Mutating a minibinder against a DUF1858 protein from Rhodobacterales

The target is a DUF1858 domain-containing protein from Rhodobacterales, possibly just one domain of it. The binder is a helical miniprotein of 86 residues.

Target sequence: MPQPDFDDPDLPLTELFMAWPDMAESFMQRRMLCPGCLIAPFHAITDACLEYDLDEGAFREELQARIKP

Starting binder: MEEFSEDKKELIREWMRENIRLNEKVLKSPEIREKMKEASKSKSWEEANEAAVAIISSNADEIPGVTKLFDNYEEVKRKVLDEVLQ

The predicted pose of the binder on its target:
């Protein structure tokens, strides 16, 4: 299946994790339970950063590093 | 930052798979999807998840097979909390 657009600011977390399962590592290391969250289909990376008080730009760089060239 | 061991990574992936399976069943109904979306707006994600559990439980009769899926999801979640996150 085609991968979603990582740069889409509205990409649901569920789709993010289906496309790039290794990104769950970055969340779970911080005890951000988003990979198993029942409401993940309704939130995006921005929402996670707001909930957990993260610098979104820095977090997106970490996540993007897990995307294979 | 240290990567999780392979057995912990697999447990996280199992939880993700159970979450996807459960959501696929739960979110087929537009009415239940709207309730879940409203729950997602709670003051905190912990409260949002508690509300989501209540929605699934209250509507279980209308979602074929959801009770088994939810039980599997909760079992794996408990293992993740106990073994990965302590």
């Amino acid at each position: 299946m085609p991968q979603p657009d990582f740069d889409d600011p509205d990409l649901p977390l569920t789709e993010l994790f289906m496309a790039w399962p290794d990104m769950a590592e970055s969340f779970m290391q911080r005890r951000m339970l988003c990979p198993g969250c029942l409401i993940a289909p309704f939130h995006a990376i921005t929402d996670a950063c707001l909930e957990y008080d993260l610098d979104e730009g820095a977090f997106r760089e970490e996540l993007q590093a897990r995307i294979k060239p | 930052m240290e990567e999780f061991s392979e057995d912990k990574k697999e447990l996280i992936r199992e939880w993700m798979r159970e979450n996807i399976r459960l959501n696929e069943k739960v979110l087929k109904s537009p009415e239940i999807r709207e309730k879940m979306k409203e729950a997602s707006k709670s003051k905190s994600w912990e409260e949002a998840n508690e509300a989501a559990v209540a929605i699934i439980s209250s509507n279980a009769d209308e979602i074929p097979g959801v009770t088994k899926l939810f039980d599997n999801y909760e079992e794996v979640k408990r293992k993740v909390l106990d073994e990965v996150l302590q």

The site centres on a largely hydrophobic target loop containing Pro35, Gly36, Cys37, Leu38 and Ile39, followed by Pro41, Phe42 and His43. On one side lies a helix bearing Asp22, Glu25, Met28 and Gln29, and on the other a helix bearing Asp47 and Glu51.

All structures and binding changes here are computed, and none has been measured. Each trial mutates the running best, initially the starting binder, and is compared with it.

Trial 1. Ile56 to Asp. Ile56, in the binder's third helix, only grazes target Leu38. The mutant is a poorer predicted binder. Asp56 stays at the edge of Leu38, and although binder Asn23 and Val53 pick up contacts with that residue, a charge is probably costly in such nonpolar surroundings.

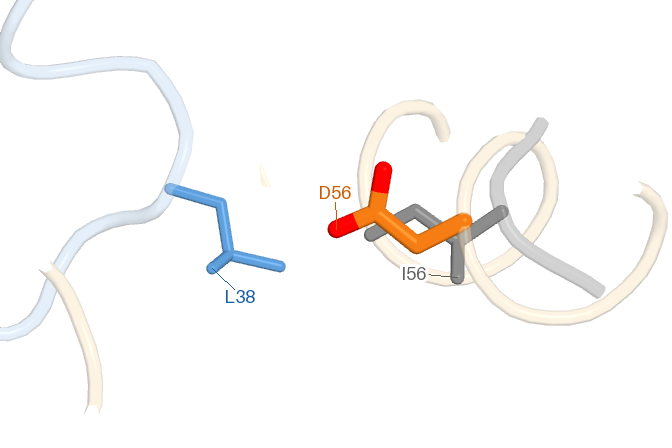
Ile56 to Asp near target Leu38, with the old side chain gray, the new one orange and target residues blue. These views use one predicted model apiece and draw its polar contacts as dashes; the text counts only contacts that most of the models share.

Trial 2. Phe4 to Leu, Lys37 to Asn and Asn49 to His. Phe4, in the binder's opening loop, lies against target Glu25, Met28 and Gln29, and its backbone hydrogen-bonds to Glu25. Lys37, in the second helix, rests on target Phe42, while Asn49, in the third, hydrogen-bonds to the backbone of target Leu38. Together the mutations give a poorer predicted binder. Leu4 loses Met28 and the hydrogen bond, Asn37 still meets Phe42, and His49 touches Leu38 without bonding to it. Either lost bond could contribute.

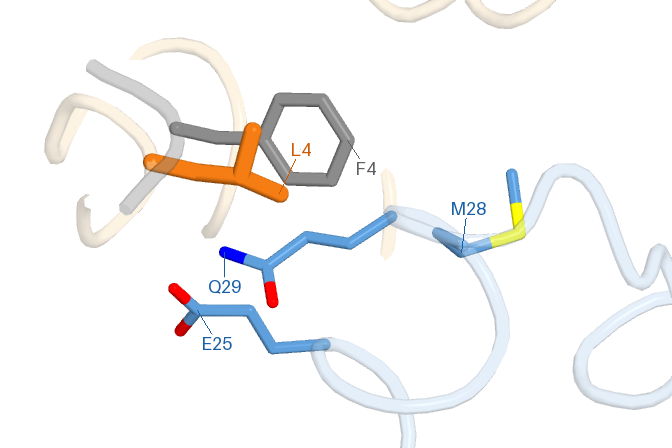
Phe4 to Leu with target Glu25, Met28 and Gln29.

Trial 3. Ala52 to Gly. The methyl group of Ala52, in the third helix, sits against target Leu38. The result is a poorer predicted binder. Gly52 hardly reaches Leu38, and new contacts there from binder Met36 and Ile56 do not compensate. Glycine likely leaves a small gap and may also loosen the helix.

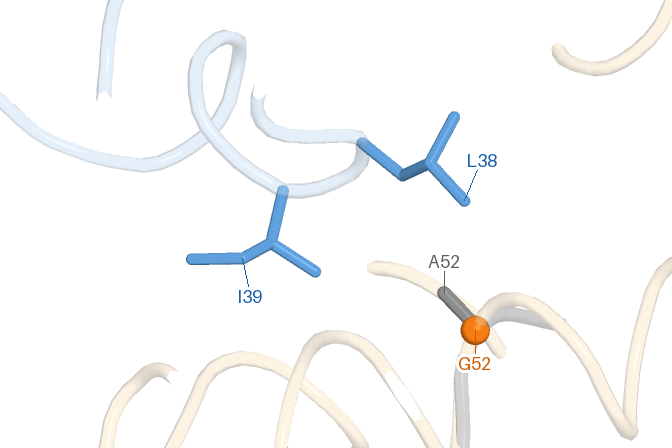
Ala52 to Gly beside target Leu38 and Ile39.

Trial 4. Lys37 to Ile. Lys37 leans on the ring of target Phe42. Predicted binding is about the same. Ile37 keeps that contact, suggesting that a branched hydrocarbon serves as well as the lysine's long stem.

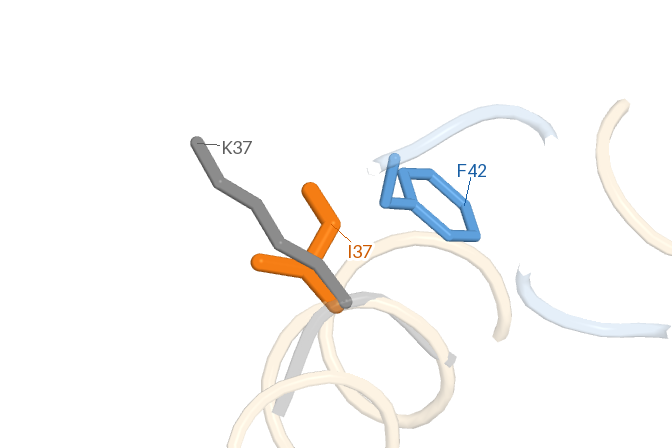
Lys37 to Ile beside target Phe42.

Trial 5. Trp45 to Met. Trp45, in the third helix, spreads over target Leu13, Cys34, Ile39, His43, Asp47, Ala48, Glu51 and Tyr52, hydrogen-bonding to His43 and, through its backbone, to Glu51. This is a better predicted binder and becomes the running best. Met45 covers only His43, Asp47, Ala48 and Glu51 and keeps the backbone bond, while binder Leu22 and Asn49 gain contacts with target Leu38 and Cys37, respectively. Tryptophan may be slightly too large here, with a smaller side chain letting the binder settle against the central loop.

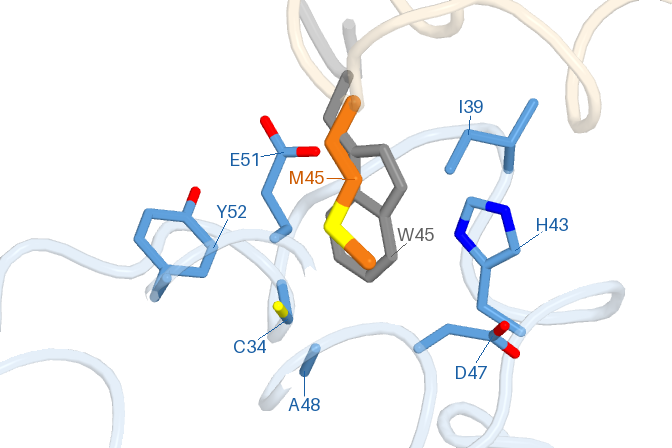
Trp45 to Met among target Cys34, Ile39, His43, Asp47, Ala48, Glu51 and Tyr52.

Trial 6. Phe4 to Leu, Ile12 to Val and Gln86 to Asn. Phe4 and Ile12, the latter in the first helix, both touch target Met28, and the terminal Gln86 brushes target Arg31. The combination is a poorer predicted binder. Leu4 holds on to target Glu25 but leaves Met28 and Gln29, whereas Val12 and Asn86 keep their predecessors' partners. Thinner cover over Met28 is a possible cause, though no mutation is isolated.

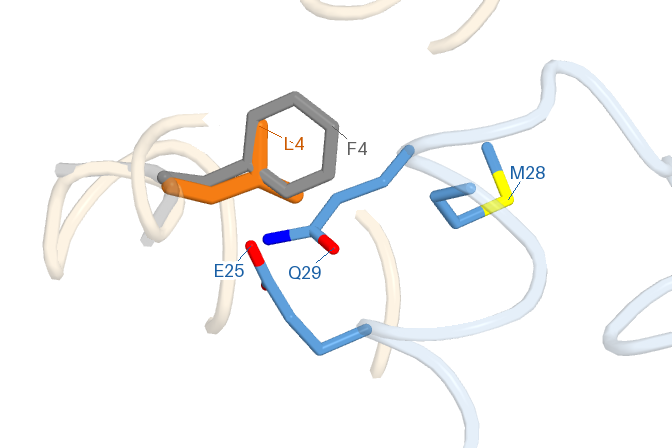
Phe4 to Leu alongside target Glu25, Met28 and Gln29.

Trial 7. Ala48 to Tyr. Binder Ala48, in the third helix, is tucked against target Ile39. A far poorer predicted binder results. Tyr48 reaches target Leu38, Ile39 and Phe42, but binder Ser40 loses its backbone hydrogen bond to target His43, and binder Leu22 and Arg33 lose Leu38 and Phe42, respectively. The ring probably wedges apart surfaces that fitted closely.

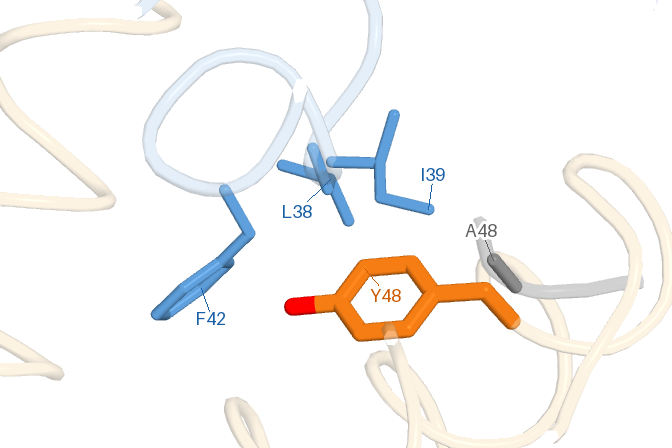
Ala48 to Tyr with target Leu38, Ile39 and Phe42.

Trial 8. Met1 to Leu. The binder's first residue rests on target Gln29. The mutant is neither a better nor a poorer predicted binder. Leu1 makes the same contact, as might be expected of a similar side chain at a chain end.

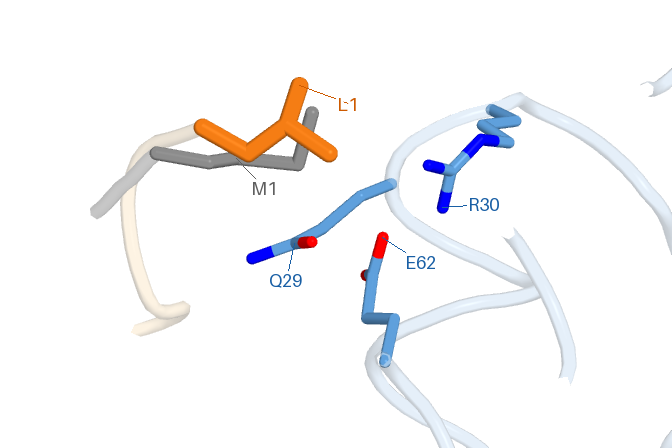
Met1 to Leu near target Gln29, Arg30 and Glu62.

Trial 9. Phe4 to Asn, Trp15 to Ile and Tyr73 to Met. Phe4 and the first helix's Trp15 lie on target Met28, and Trp15 also covers target Gly36. Tyr73, in the fourth helix, touches target Gly36 and Leu38 and hydrogen-bonds to the Gly36 backbone. The mutant is a far poorer predicted binder. It cannot be placed reliably on the target, so its contacts are unknown. Removing these aromatic rings together plausibly strips too much packing, but their separate shares cannot be judged.

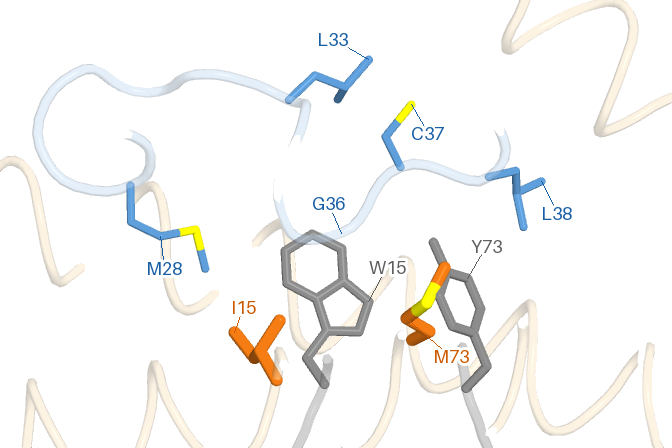
Trp15 to Ile and Tyr73 to Met, with target Met28, Leu33, Gly36, Cys37 and Leu38.

Trial 10. Glu2 to Ser, Lys9 to Arg and Asn19 to Gly. The backbone of Glu2 hydrogen-bonds to target Gln29. In the first helix, Lys9 skims target Glu25, and Asn19 touches target Gly36 and hydrogen-bonds to the backbone of target Cys37. The outcome is a poorer predicted binder. Arg9 forms a salt bridge with Glu25, but Ser2 and Gly19 lose their hydrogen bonds and scarcely meet the target. Those losses may outweigh the new charge pair.

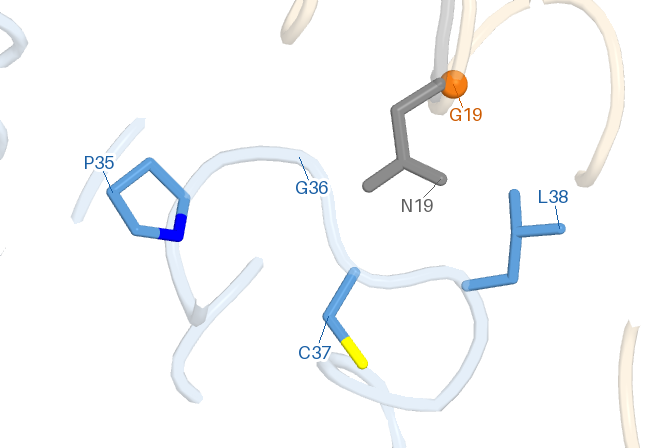
Asn19 to Gly beside target Pro35, Gly36, Cys37 and Leu38.

Trial 11. Asn49 to Asp. Asn49 touches target Cys37 and hydrogen-bonds to the backbone of target Leu38. Predicted binding is essentially unchanged, so Asn49 stays. Asp49 preserves both interactions, suggesting that a short hydrogen-bond acceptor suits this spot whether charged or not.

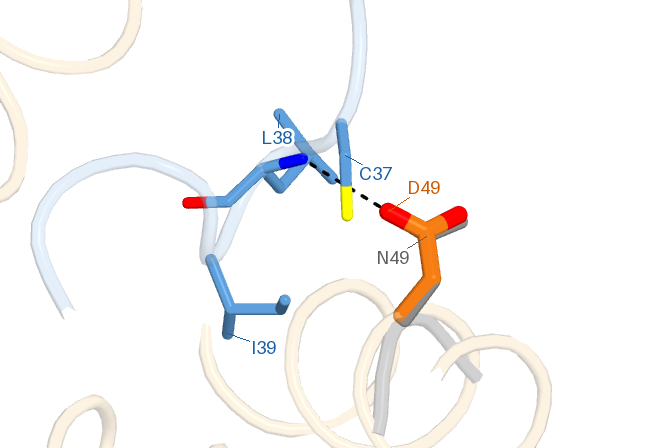
Asn49 to Asp beside target Cys37, Leu38 and Ile39.

Trial 12. Glu2 to Leu and Met16 to Ala. Glu2 has its backbone bond to target Gln29, and Met16, in the first helix, contacts target Phe17, Pro21, Ala24 and Pro35. The pair makes a better predicted binder, and both mutations enter the running best. Leu2 lies against target Gln29 and Arg31 and adds a backbone-to-backbone bond with Gln29. Ala16 retains only Pro35, but binder Ile12 now reaches Ala24 and binder Lys9 forms a salt bridge with target Glu25. Binder Glu3 moves away from the like charge of Glu25, and Phe4 loses its bond to that residue. A firmer opening loop, a closer first helix, or both could explain the gain.

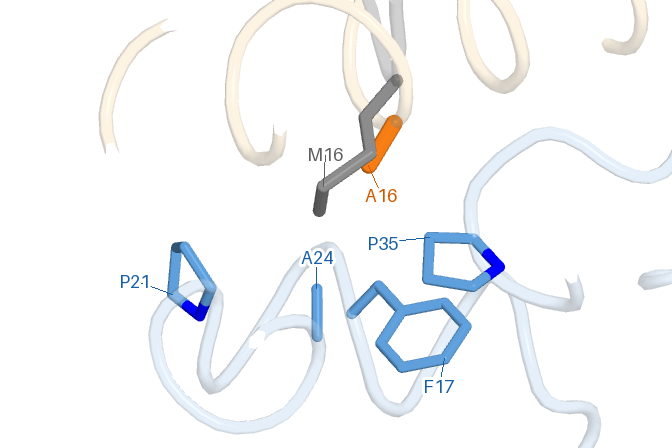
Met16 to Ala with target Phe17, Pro21, Ala24 and Pro35.

Trial 13. Phe4 to Leu. Phe4 now rests on target Met28 and Gln29. The mutant is a comparable predicted binder and is not kept. Leu4 trades Met28 for target Glu25, and binder Leu2 loses part of its hydrogen bonding to Gln29. The ring appears dispensable in this version of the loop.

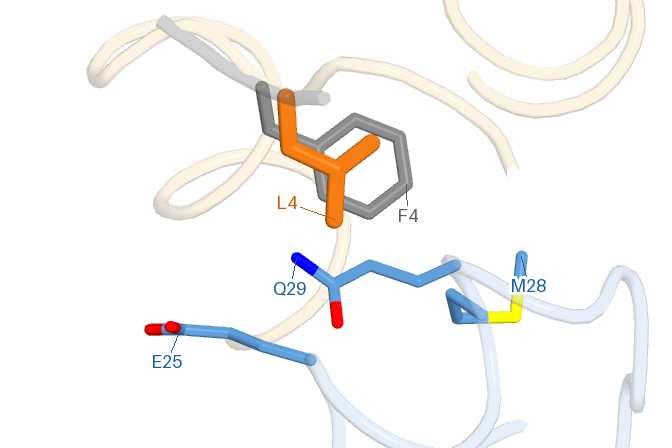
Phe4 to Leu near target Glu25, Met28 and Gln29.

Trial 14. Ile12 to Leu, Leu27 to Phe and Lys37 to Glu. Ile12 touches target Ala24 and Met28. Leu27, in the first helix, lies on target Pro41 and Phe42, and Lys37 also meets Phe42. These yield a far poorer predicted binder. Leu12 loses Ala24, while Phe27 and Glu37 keep the same partners. Elsewhere, binder Trp15 and Leu85 leave target Leu33, and binder Asn23 loses a hydrogen bond to the backbone of target Leu38. Altered shapes may shift the first helix, and added negative charge may suit this acidic target badly, but the contacts do not clearly explain so large a drop.

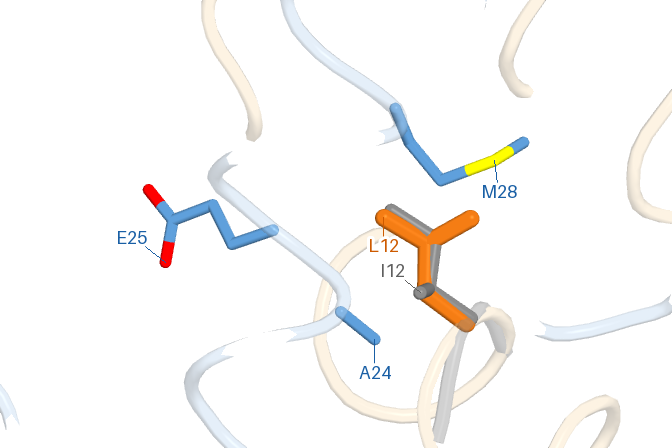
Ile12 to Leu beside target Ala24, Glu25 and Met28.

Trial 15. Phe4 to Leu, Asn23 to Thr and Ala48 to Gly. Phe4 touches target Met28 and Gln29. Asn23, in the first helix, touches target Pro41 and hydrogen-bonds to the backbone of target Leu38, and Ala48 meets target Ile39. This gives a better predicted binder, and all three mutations are carried forward. Leu4 again contacts target Glu25 and Gln29, Thr23 exchanges the hydrogen bond for packing against Leu38, and Gly48 only grazes Ile39. Binder Leu22 and Met36 also close on Leu38. Since Leu4 alone changes little, the gain probably involves Thr23, Gly48 or both, perhaps through a snugger fit around Leu38.

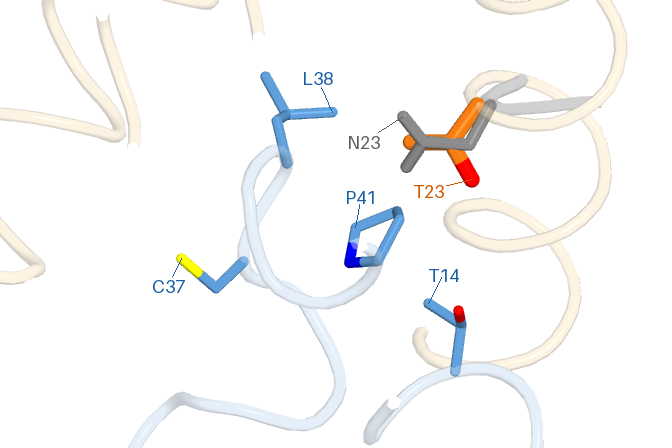
Asn23 to Thr with target Thr14, Cys37, Leu38 and Pro41.

Trial 16. Ser29 to Asn, Met45 to Phe and Val53 to Ala. Ser29, in a loop, has no lasting target contact. Met45 covers target His43, Asp47, Ala48 and Glu51, and Val53, in the third helix, brushes target Leu38. Predicted binding stays about level, and the running best stands. Phe45 adds target Cys34 and Tyr52, while Asn29 and Ala53 remain peripheral. A ring smaller than tryptophan's seems to fit, though the extra coverage brings no net benefit in this combination.

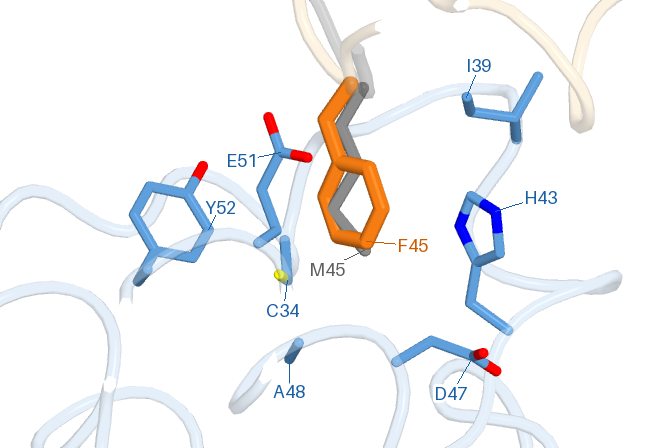
Met45 to Phe among target Cys34, Ile39, His43, Asp47, Ala48, Glu51 and Tyr52.

Trial 17. Leu4 to Val, Asn19 to Gln and Ser44 to Ala. Leu4 touches target Glu25 and Gln29, Asn19 hydrogen-bonds to the backbone of target Pro35 and Cys37, and Ser44, in a loop, skims target Glu51. The mutant is a far poorer predicted binder. Val4 loses Glu25, and Ala44 stays marginal. Gln19 keeps the Pro35 bond but swaps the Cys37 bond for one to target Thr14. Binder Lys9 loses its salt bridge, and Met45 slips off target Asp47 and Ala48. The longer amide may push the binder out of register, although the other mutations could share responsibility.

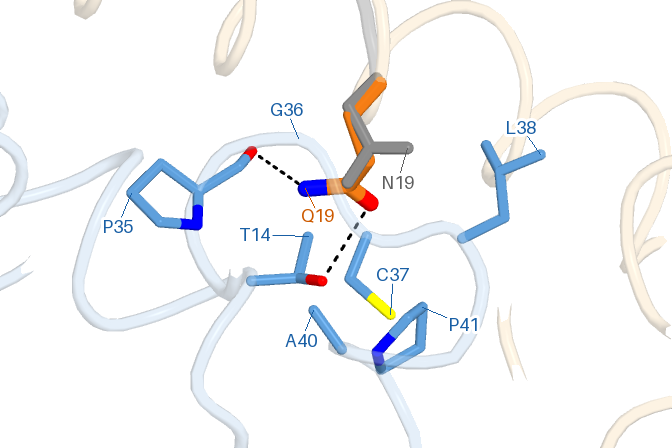
Asn19 to Gln with target Thr14, Pro35, Gly36, Cys37, Leu38, Ala40 and Pro41.

The overall best design comes from trial 15. It carries Glu2 to Leu, Phe4 to Leu, Met16 to Ala, Asn23 to Thr, Trp45 to Met and Ala48 to Gly. It is a far better predicted binder than the start, with a confidently modelled interface.

Final binder: MLELSEDKKELIREWARENIRLTEKVLKSPEIREKMKEASKSKSMEEGNEAAVAIISSNADEIPGVTKLFDNYEEVKRKVLDEVLQ

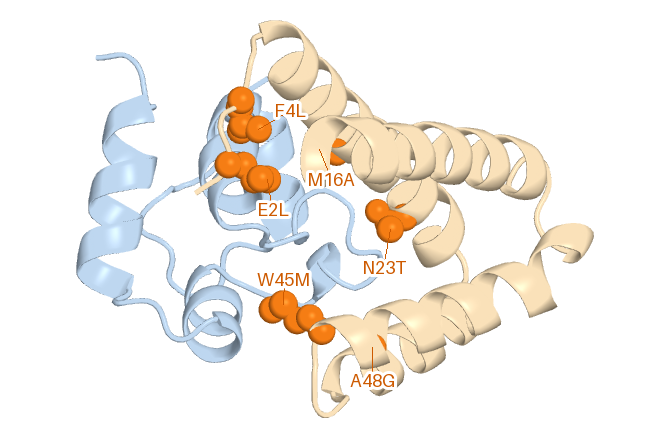
The final complex, with the target pale blue, the binder pale orange and side chains that differ from the start as orange spheres.

The predictions favor a close fit around the target's central loop. Binder Leu22, Thr23, Met36, Ala52 and Ile56 surround target Leu38 with mostly nonpolar groups, and binder Leu27, Met36 and the stem of Lys37 cover target Phe42. The loop's backbone takes hydrogen bonds from binder Asn19, Tyr73 and a short polar residue, Asn or Asp, at position 49. Binder position 48 suits Gly or Ala, and position 45 suits Met, or perhaps Phe, more than Trp.

Along the target helix bearing Met28, the favored design keeps binder Ile12 and Trp15 for hydrophobic cover, with Lys9 and Arg13 facing target Glu25 and Asp22. Binder Leu2 and a small Ala16 are favored as a pair.

The predictions argue against bulk at binder position 48, glycine at 52 and an acid at 56. On evidence from combined mutations only, they also discourage replacing Asn19 or Ile12, or removing the rings of Trp15 and Tyr73. A side chain that touches more of this target is not necessarily predicted to help, especially if it displaces its neighbors.